# Changing a helical minibinder against a RelE/ParE family toxin

The target is a type II toxin-antitoxin system RelE/ParE family toxin from Bacillaceae.

Target sequence: MEIKSNNDYEVIWIDRARIKLAEMSKFNIDPNLVFRRSLSLLSKDPKKVAYDLVNTDNDVGYEFNGYYWILINNVIVIYEVLDNENKVLVDASFFANTAWAHYVFWHIEPEDWDDIKF

Starting binder: MSEKEKIKKIEKMLSSLSKMINALYKMLEQMEEYPDEVTENTLKQVFFRGIQPLIKIIKIIKEAQ

Predicted structure:
């Protein structure tokens, strides 16, 4: 009887993304918790757990269009899935509670942020 | 603002709301297993900012009456 093996993905953070995550400790974020959770969440079915693909006209965010993203403890984690290598590459991370992130990932216009005042 | 411009703005607002709702469902599924005050704060901010277009659509409709 064959036991179907767990086809876990190896989750690899590019150094720049890992450094950016560490810098977020200034926002009361635990970088080690985010890192460990990313390994758990993205190793099993990384395409299914994704919130969406990045799709923005923002000139900084545009370079990530077509990459997957997920939110972990107020950190946007942007990644690609390399099925032929059974790997997930985390290419970038960003603090989520900014007008830029709200626009890029949730499509909330920056102007609407100021319109709350009426 | 012209009628065409109003319609385009409403369409963009509705598209944003749809994508925000999908992201919120994903967050809520994960929060059942991994509750976190920091993630809750992001969810609140996204929600309150995301409903502003709906409030504006309601105002436009009411003013047309």
């Amino acid at each position: 009887m064959e036991i179907k093996s767990n086809n876990d993905y190896e989750v690899i953070w590019i150094d720049r993304a890992r450094i950016k995550l560490a810098e977020m400790s200034k926002f009361n974020i635990d970088p080690n918790l985010v890192f460990r959770r990313s390994l758990s969440l993205l190793s099993k079915d990384p395409k299914k757990v994704a919130y969406d693909l990045v799709n923005t006209d923002n000139d900084v965010g545009y370079e990530f269009n077509g990459y997957y993203w997920i939110l972990i403890n107020n950190v946007i984690v942007i990644y690609e899935v390399l099925d032929n290598e059974n790997k997930v590459l985390v290419d970038a991370s960003f603090f989520a509670n900014t007008a830029w992130a709200h626009y890029v990932f949730w499509h909330i216009e920056p102007e609407d942020w100021d319109d709350i005042k009426f | 603002m012209s009628e065409k411009e109003k319609i385009k703005k409403i369409e963009k607002m509705l598209s944003s709301l749809s994508k925000m709702i999908n992201a919120l469902y994903k967050m809520l599924e994960q929060m059942e297993e991994y509750p976190d005050e920091v993630t809750e704060n992001t969810l609140k901010q996204v929600f309150f900012r995301g409903i502003q277009p709906l409030i504006k659509i309601i105002k436009i409709i009411k003013e047309a009456q």

All structures and binding outcomes here are computed predictions, and none has been measured in an experiment.

## 1. Position 55

The first mutant changes I to V at position 55, in the binder's second helix. The parent, meaning the best design so far, is the starting binder, which has no reliable placement on the target and so no contacts to describe.

The change is predicted to be tolerated, ranking about the same. Removing a methyl group leaves the binding mode unresolved, and the parent stays.

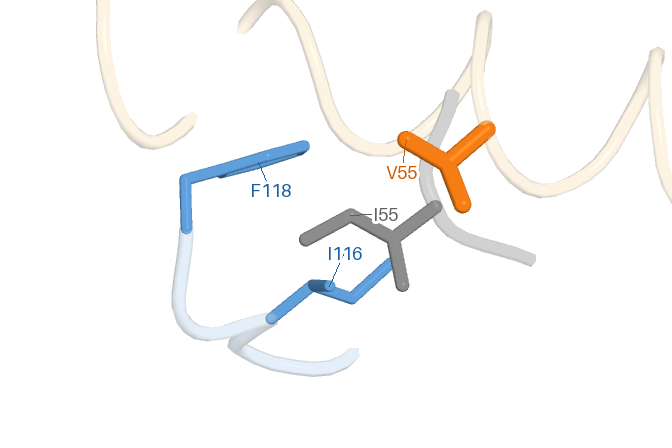
I to V at binder position 55 near target I116 and F118, with the old side chain gray, the new one orange and target residues blue. Dashes in these pictures mark polar contacts in a single prediction; the description keeps to bonds found in a majority of the models.

## 2. Positions 27, 38 and 49

This mutant changes M to Q at position 27 in the first helix, V to P at position 38 in the connecting loop, and R to L at position 49 in the second helix. None of the old residues has a dependable target partner.

It ranks worse and is dropped. Its placement is also uncertain, so contacts cannot explain the result.

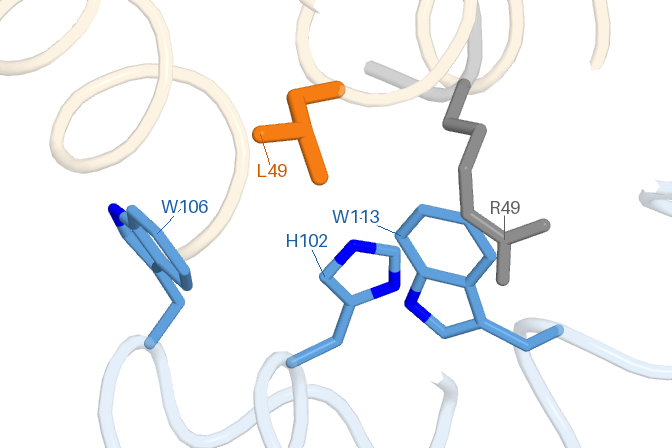
R to L at binder position 49 with target H102, W106 and W113, the old binder overlaid on the new pose.

## 3. Positions 37, 42 and 52

The changes are E to D at position 37 in the loop, and T to E at position 42 and Q to K at position 52 in the second helix. The old residues again have no established contacts.

Together they are predicted to strengthen binding greatly, and this mutant becomes the parent. A defined interface appears. Binder D37 forms a salt bridge with target R37 and a backbone-to-backbone hydrogen bond with target N73. Binder E42 hydrogen-bonds to the backbone of target N74, while binder K52 pairs with target D115 and lies against target D112 and I116. Matching charges at separate sites probably fix the orientation, though no one change can take the credit.

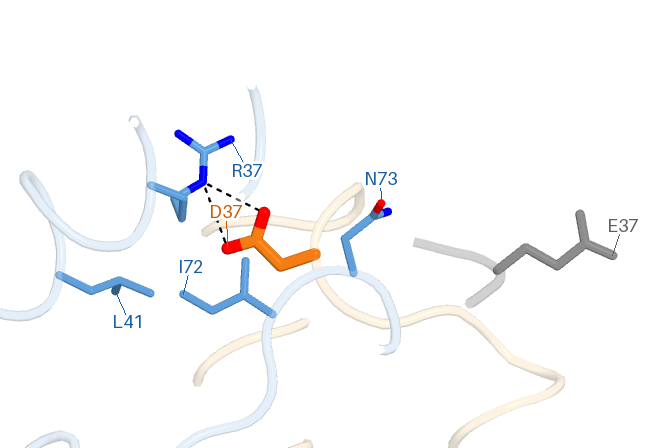
E to D at binder position 37 with target R37, L41, I72 and N73, the old binder overlaid on the new pose.

## 4. Position 45

Here the change is Q to K at position 45, in the second helix. The parent's glutamine rests against target F118.

The mutant ranks far worse and is discarded. The lysine hydrogen-bonds to target N97 instead, and binder Q30 reaches target L41, but binder R49 loses its packing with target W113. A positive charge one turn from R49 may disturb that arginine's seating.

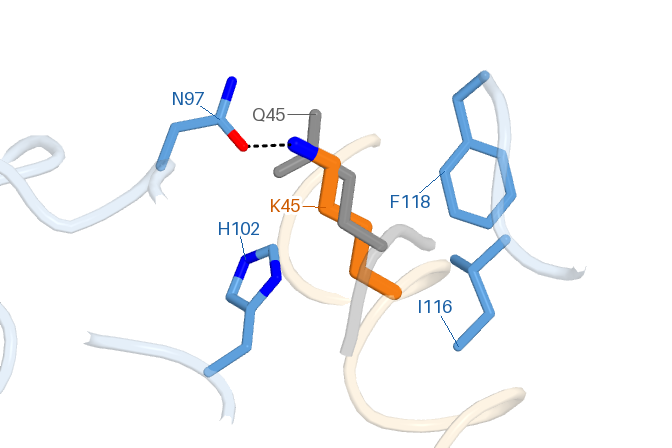
Q to K at binder position 45 with target N97, H102, I116 and F118.

## 5. Positions 30, 41 and 49

This mutant changes Q to I at position 30, N to G at position 41 and R to L at position 49. In the first helix, binder Q30 hydrogen-bonds to target Y51 and the backbone of target L71. In the second, binder N41 only grazes target F118, while binder R49 lies among target I108, W113, I116 and F118 and hydrogen-bonds to the W113 backbone.

The set is predicted to be severely damaging, so the parent stays. The binder shifts: its I30 meets target L41 and V49, its G41 brushes target N73, and its L49 moves to target W106. Losing the arginine's reach, or loosening the helix with glycine, could be responsible.

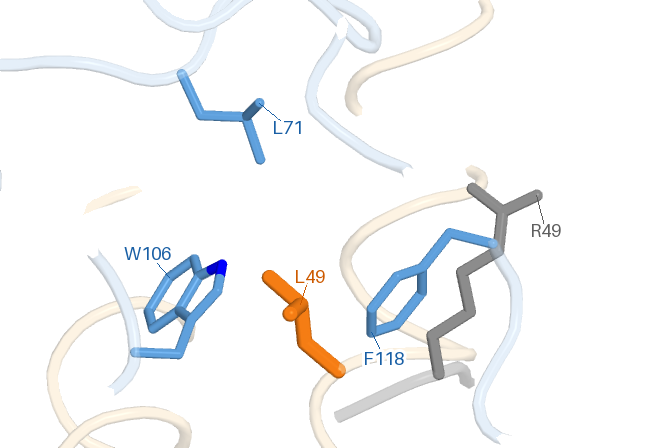
R to L at binder position 49 with target L71, W106 and F118, the old binder overlaid on the new pose.

## 6. Position 42

The change is E to R at position 42. The parent's glutamate sits against target N74 and hydrogen-bonds to its backbone.

Predicted binding weakens sharply, and the change is not kept. The binder can no longer be placed reliably. Arginine reverses the charge and replaces a hydrogen-bond acceptor with a donor, suggesting that this site needs the carboxylate.

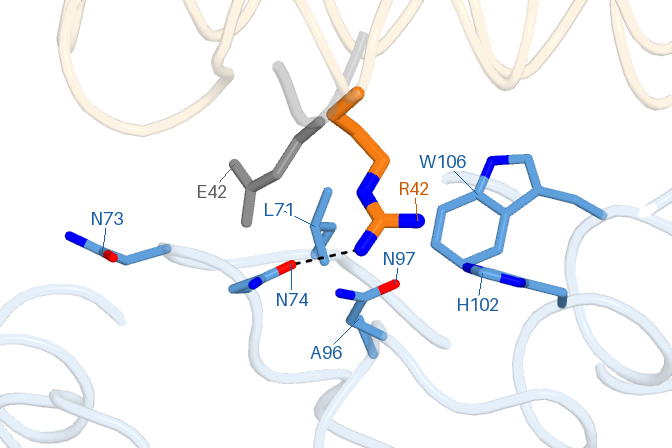
E to R at binder position 42 with target L71, N73, N74 and H102.

## 7. Positions 19, 45 and 50

The changes are K to Q at position 19 in the first helix, with Q to H at position 45 and G to D at position 50 in the second. The old residues respectively touch target H107, touch target F118 and skim target I108.

This mutant ranks far worse and is set aside. No dependable binding mode remains. An aspartate may be hard to fit beside the target's nonpolar I108, but the other changes could matter just as much.

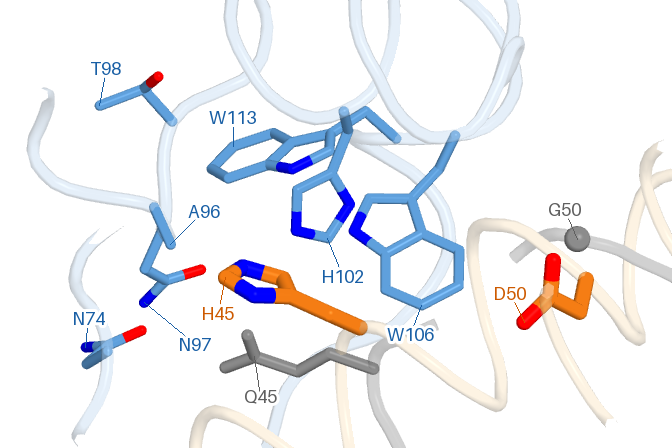
Q to H at binder position 45 and G to D at position 50 with target N97, H102, W106 and W113, overlaid on the parent's pose.

## 8. Positions 34, 42 and 46

This mutant changes Y to L at position 34, E to L at position 42 and V to W at position 46. Binder Y34, in the loop, lies against target R37 and L41. Binder E42 bonds to the backbone of target N74, and binder V46, in the second helix, touches target W106.

The combination is predicted to be highly damaging and is dropped. The placement becomes uncertain. Leucine cannot supply the glutamate's hydrogen bond, and tryptophan may crowd target W106, although these effects cannot be separated from losing the tyrosine.

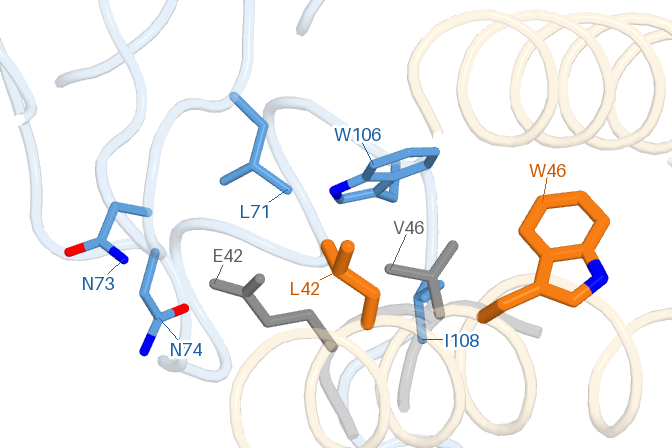
E to L at binder position 42 and V to W at position 46 with target L71, N74, W106 and I108, overlaid on the parent's pose.

## 9. Position 49

The change is R to Y at position 49. The arginine contacts target I108, W113, I116 and F118, and bonds to the W113 backbone.

The mutant ranks worse, and the parent stays. The tyrosine finds many partners, including target L71, W106 and F118, with hydrogen bonds to target N74 and the N97 backbone. But the binder shifts, separating its M27 from target W106 and its Q30 from target Y51. Local gains apparently fail to repay the displacement.

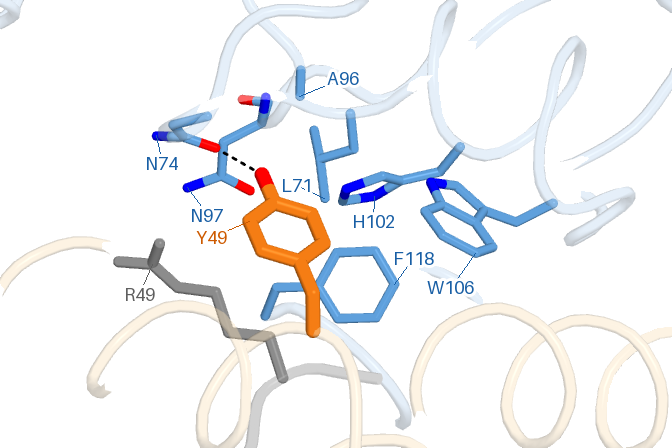
R to Y at binder position 49 with target N74, N97, W106 and F118, the old binder overlaid on the new pose.

## 10. Positions 23, 24 and 46

The changes are A to S at position 23 and L to Q at position 24, both in the first helix, and V to T at position 46. All the old residues touch target W106, and binder A23 also meets target Y51 and W69.

A large loss of binding is predicted, so none is kept. In a shifted pose, the serine touches target Y51 and hydrogen-bonds to target W106, while the glutamine and threonine have no consistent partners. Making the tryptophan's nonpolar surroundings polar probably weakens its burial.

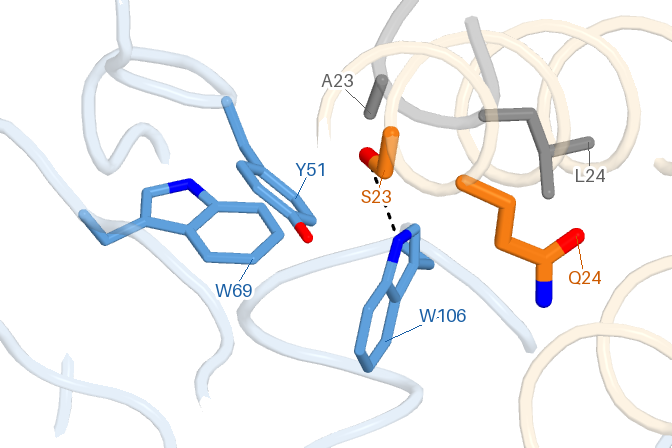
A to S at binder position 23 and L to Q at position 24 with target Y51, W69 and W106.

## 11. Positions 26, 37 and 48

This mutant changes K to V at position 26, D to E at position 37 and F to M at position 48. Binder K26, in the first helix, touches target Y51 and bonds to the backbone of target K48. Binder D37 pairs with target R37, and binder F48, in the second helix, rests on target I116 and F118.

It ranks far worse and is discarded. Its position on the target is unresolved. Glutamate keeps the charge at 37, so length may matter there, but losing the lysine's hydrogen bond or the aromatic ring could also explain the result.

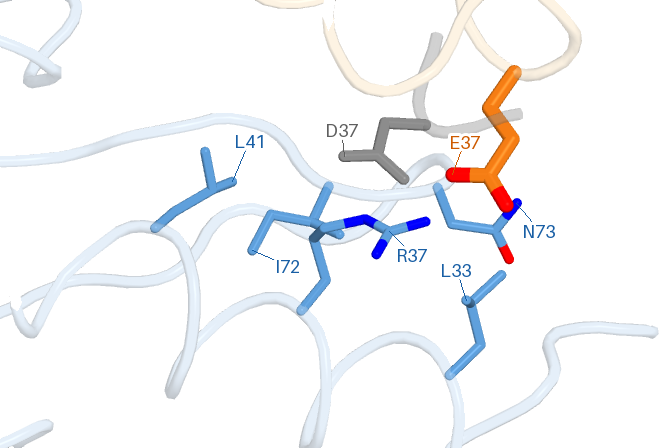
D to E at binder position 37 with target R37, L41, I72 and N73, overlaid on the parent's pose.

## 12. Positions 34, 37 and 56

The changes are Y to V at position 34, D to S at position 37 and K to I at position 56. Binder Y34 and D37 both engage target R37. Binder K56, in the second helix, forms salt bridges with target E111 and D112.

These changes are predicted to weaken binding greatly and are not kept. No reliable pose emerges. Removing charge pairs at both ends of the interface, along with the tyrosine ring, plausibly leaves too little to orient the binder.

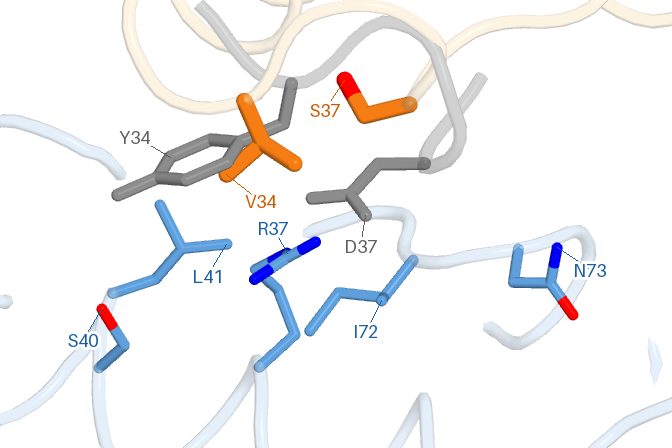
D to S at binder position 37 and Y to V at position 34 with target R37, S40 and L41, overlaid on the parent's pose.

## 13. Positions 26, 44 and 46

This mutant changes K to E at position 26, K to R at position 44 and V to R at position 46. Binder K26 contacts target K48 and Y51. In the second helix, binder K44 touches target F118 and binder V46 touches target W106.

It ranks far worse, leaving the parent in place. The binding mode is again uncertain. Glutamate cannot donate the lysine's hydrogen bond, and arginine at 46 puts a long, charged group at a nonpolar contact. Either could contribute.

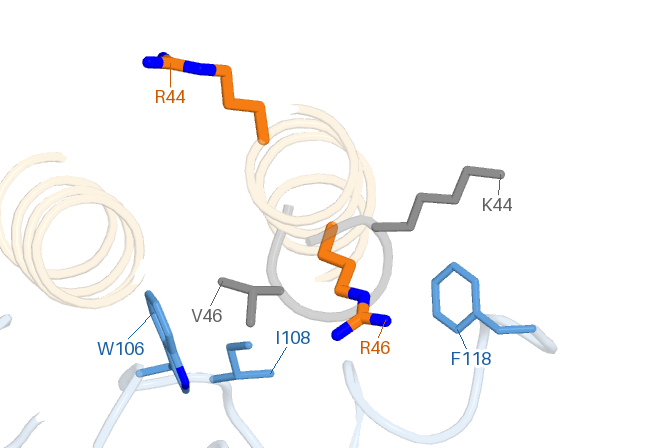
K to R at binder position 44 and V to R at position 46 with target W106, I108 and F118, overlaid on the parent's pose.

## 14. Position 49

Now R to L at position 49 is tested alone. The arginine lies among target I108, W113, I116 and F118 and bonds to the W113 backbone.

The change is predicted to be damaging and is dropped. The leucine settles against target H102 and W106 as the binder shifts. Binder S16 gains hydrogen bonds to the target backbone, but binder M27 and Q30 lose target W106 and Y51, as with tyrosine. A nonpolar surface alone seems unable to replace arginine's long stem and charged tip.

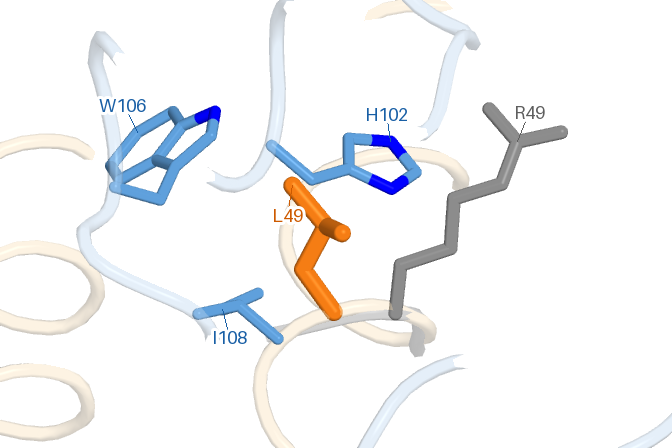
R to L at binder position 49 with target H102, W106 and I108, the old binder overlaid on the new pose.

## 15. Position 34

The change is Y to S at position 34, where the ring lies against target R37 and L41.

This mutant ranks far worse and is not kept. It has no trustworthy placement. Serine keeps a hydroxyl but lacks the ring, suggesting that the broad aromatic surface matters. The earlier mutants carrying leucine or valine here agree.

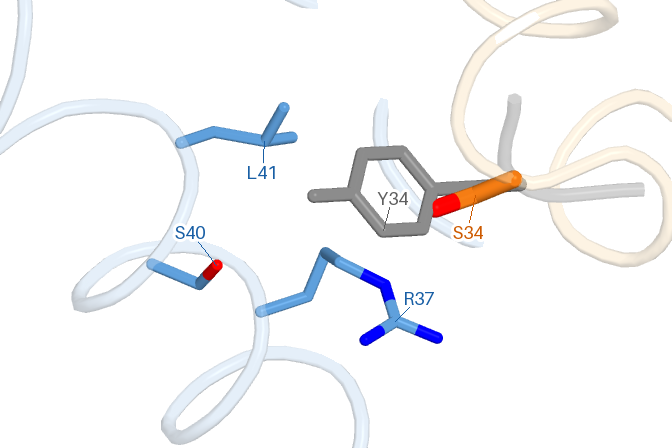
Y to S at binder position 34 with target R37, S40 and L41, overlaid on the parent's pose.

## 16. Position 38

The change is V to W at position 38, in the loop. The valine has only glancing contact with target Y51 and L71.

Binding is predicted to weaken, so the parent stays. The tryptophan merely brushes target R37, and the binder shifts, parting its M27 from target W106 and its Q30 from target Y51. The large ring probably finds no pocket to fill.

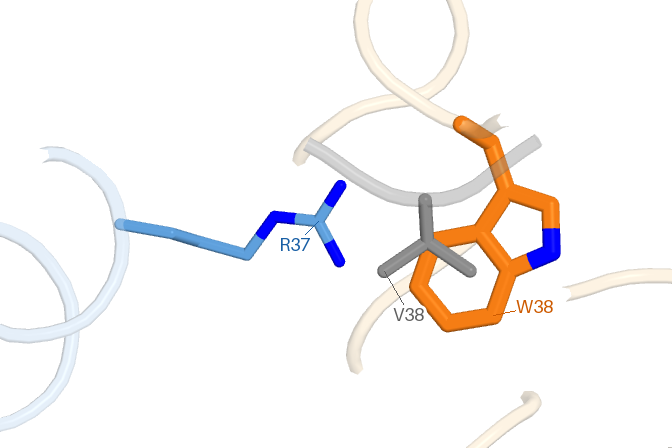
V to W at binder position 38 with target R37, the old binder overlaid on the new pose.

## 17. Positions 30, 45 and 49

The changes are Q to N at position 30, Q to E at position 45 and R to Q at position 49. Binder Q30 bonds to target Y51 and L71, binder Q45 touches target F118, and binder R49 spans target I108, W113, I116 and F118.

The mutant ranks worse and is set aside. In a shifted pose, the asparagine bonds to the backbone of target V49, the glutamate has no lasting partner, and the glutamine keeps only target W113. Reduced contact at 45 and 49 is a likely cost, though neither change is isolated.

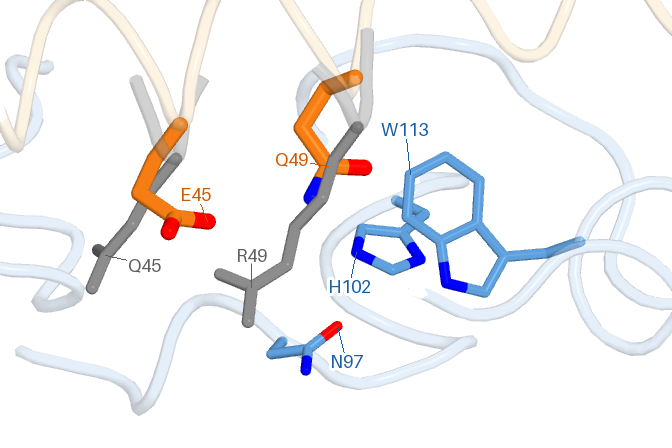
R to Q at binder position 49 and Q to E at position 45 with target N97, H102 and W113, the old binder overlaid on the new pose.

## 18. Position 39

The change is T to A at position 39, at the start of the second helix. The threonine has no consistent target contact.

This is predicted to be advantageous, and the mutant becomes the parent. The alanine nestles against target N73 and forms a backbone-to-backbone hydrogen bond with it, while binder D36 loses its own bond to that residue. Binder E42 trades its bond to target N74 for one to target H102 and meets target L71 and A96. The smaller side chain probably lets the helix approach the target's loop more closely, although binder Y34 loses target L41.

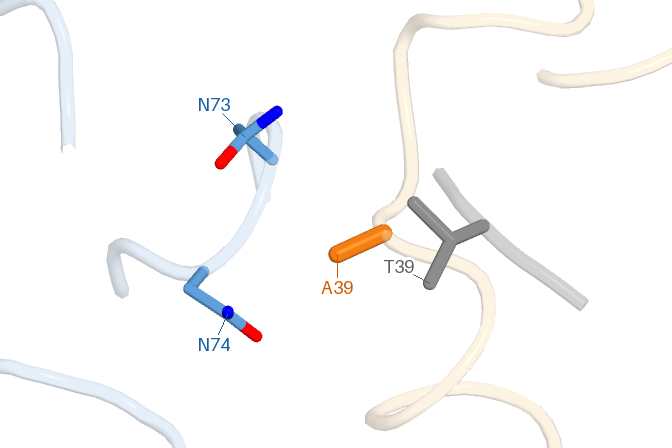
T to A at binder position 39 with target N73 and N74.

## 19. Positions 30, 38 and 53

This mutant changes Q to I at position 30, V to P at position 38 and P to V at position 53. Binder Q30 hydrogen-bonds to target Y51 and the L71 backbone, binder V38 touches target L71, and binder P53, in the second helix, grazes target D112.

It ranks far better and becomes the parent. The binder shifts, placing its I30 against target V49, its P38 against target R37 and its V53 against target I116. Binder K9 gains salt bridges with target E111 and D112, while binder L24 and M27 leave target W106.

Proline may stiffen the loop, and removing it from position 53 may regularize the helix. The credit cannot be divided. Both I30 and P38 appeared earlier in mutants that ranked worse and also lacked binder R49, so their value may depend on context.

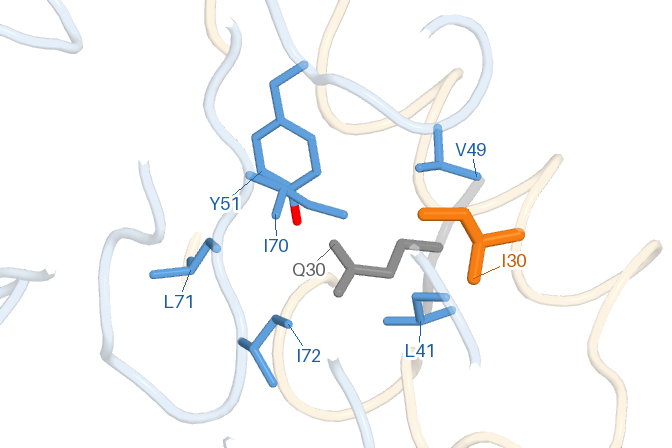
Q to I at binder position 30 with target L41, V49, Y51 and L71.

## What the predictions favor

The last mutant is the best overall, ranking far above the start with a confidently predicted interface. It carries I30, D37, P38, A39, E42, K52 and V53.

Final binder: MSEKEKIKKIEKMLSSLSKMINALYKMLEIMEEYPDDPAENELKQVFFRGIKVLIKIIKIIKEAQ

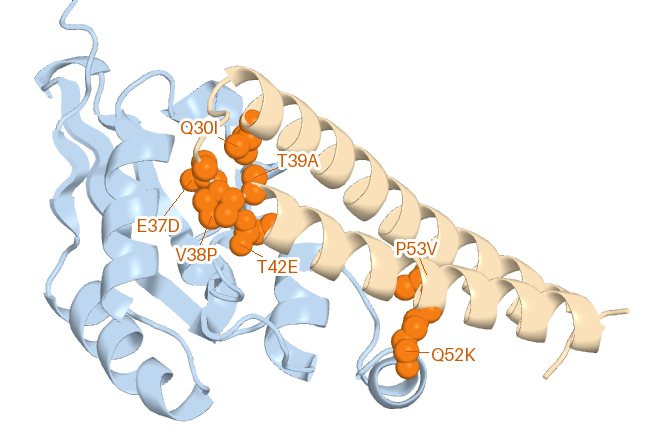
The final complex, with the target pale blue, the binder pale orange and side chains that differ from the start as orange spheres.

The predictions favor nonpolar cover for target W106, supplied by binder M20, A23 and V46. Nearby, binder S16 bonds to the backbone of target W106 and H107. Binder A23, K26 and M27 cover target Y51, with binder I30 against target V49.

In and beside the binder's loop, they favor aromatic Y34 against target L41, compact residues at 38 and 39, and acidic D37 and E42, both finally paired with target R37.

Toward the target's C-terminus, they favor long basic side chains and nonpolar packing. Binder R49 bonds to target N97, H102 and the I116 backbone while lying against target W113 and F118, and every replacement tried ranks worse. Binder F48, K52 and V53 cover target I116 and F118 between them, and neutral binder Q45 bonds to target N74. Binder K9, K19 and K56 pair with the target's acidic residues.

The clearest things to avoid, each tested alone, are a positive charge at binder position 42 or 45, serine at 34, tryptophan at 38, and leucine or tyrosine at 49. Combined changes also argue, less directly, against polar or bulky replacements around target W106 and against removing the binder's salt bridges.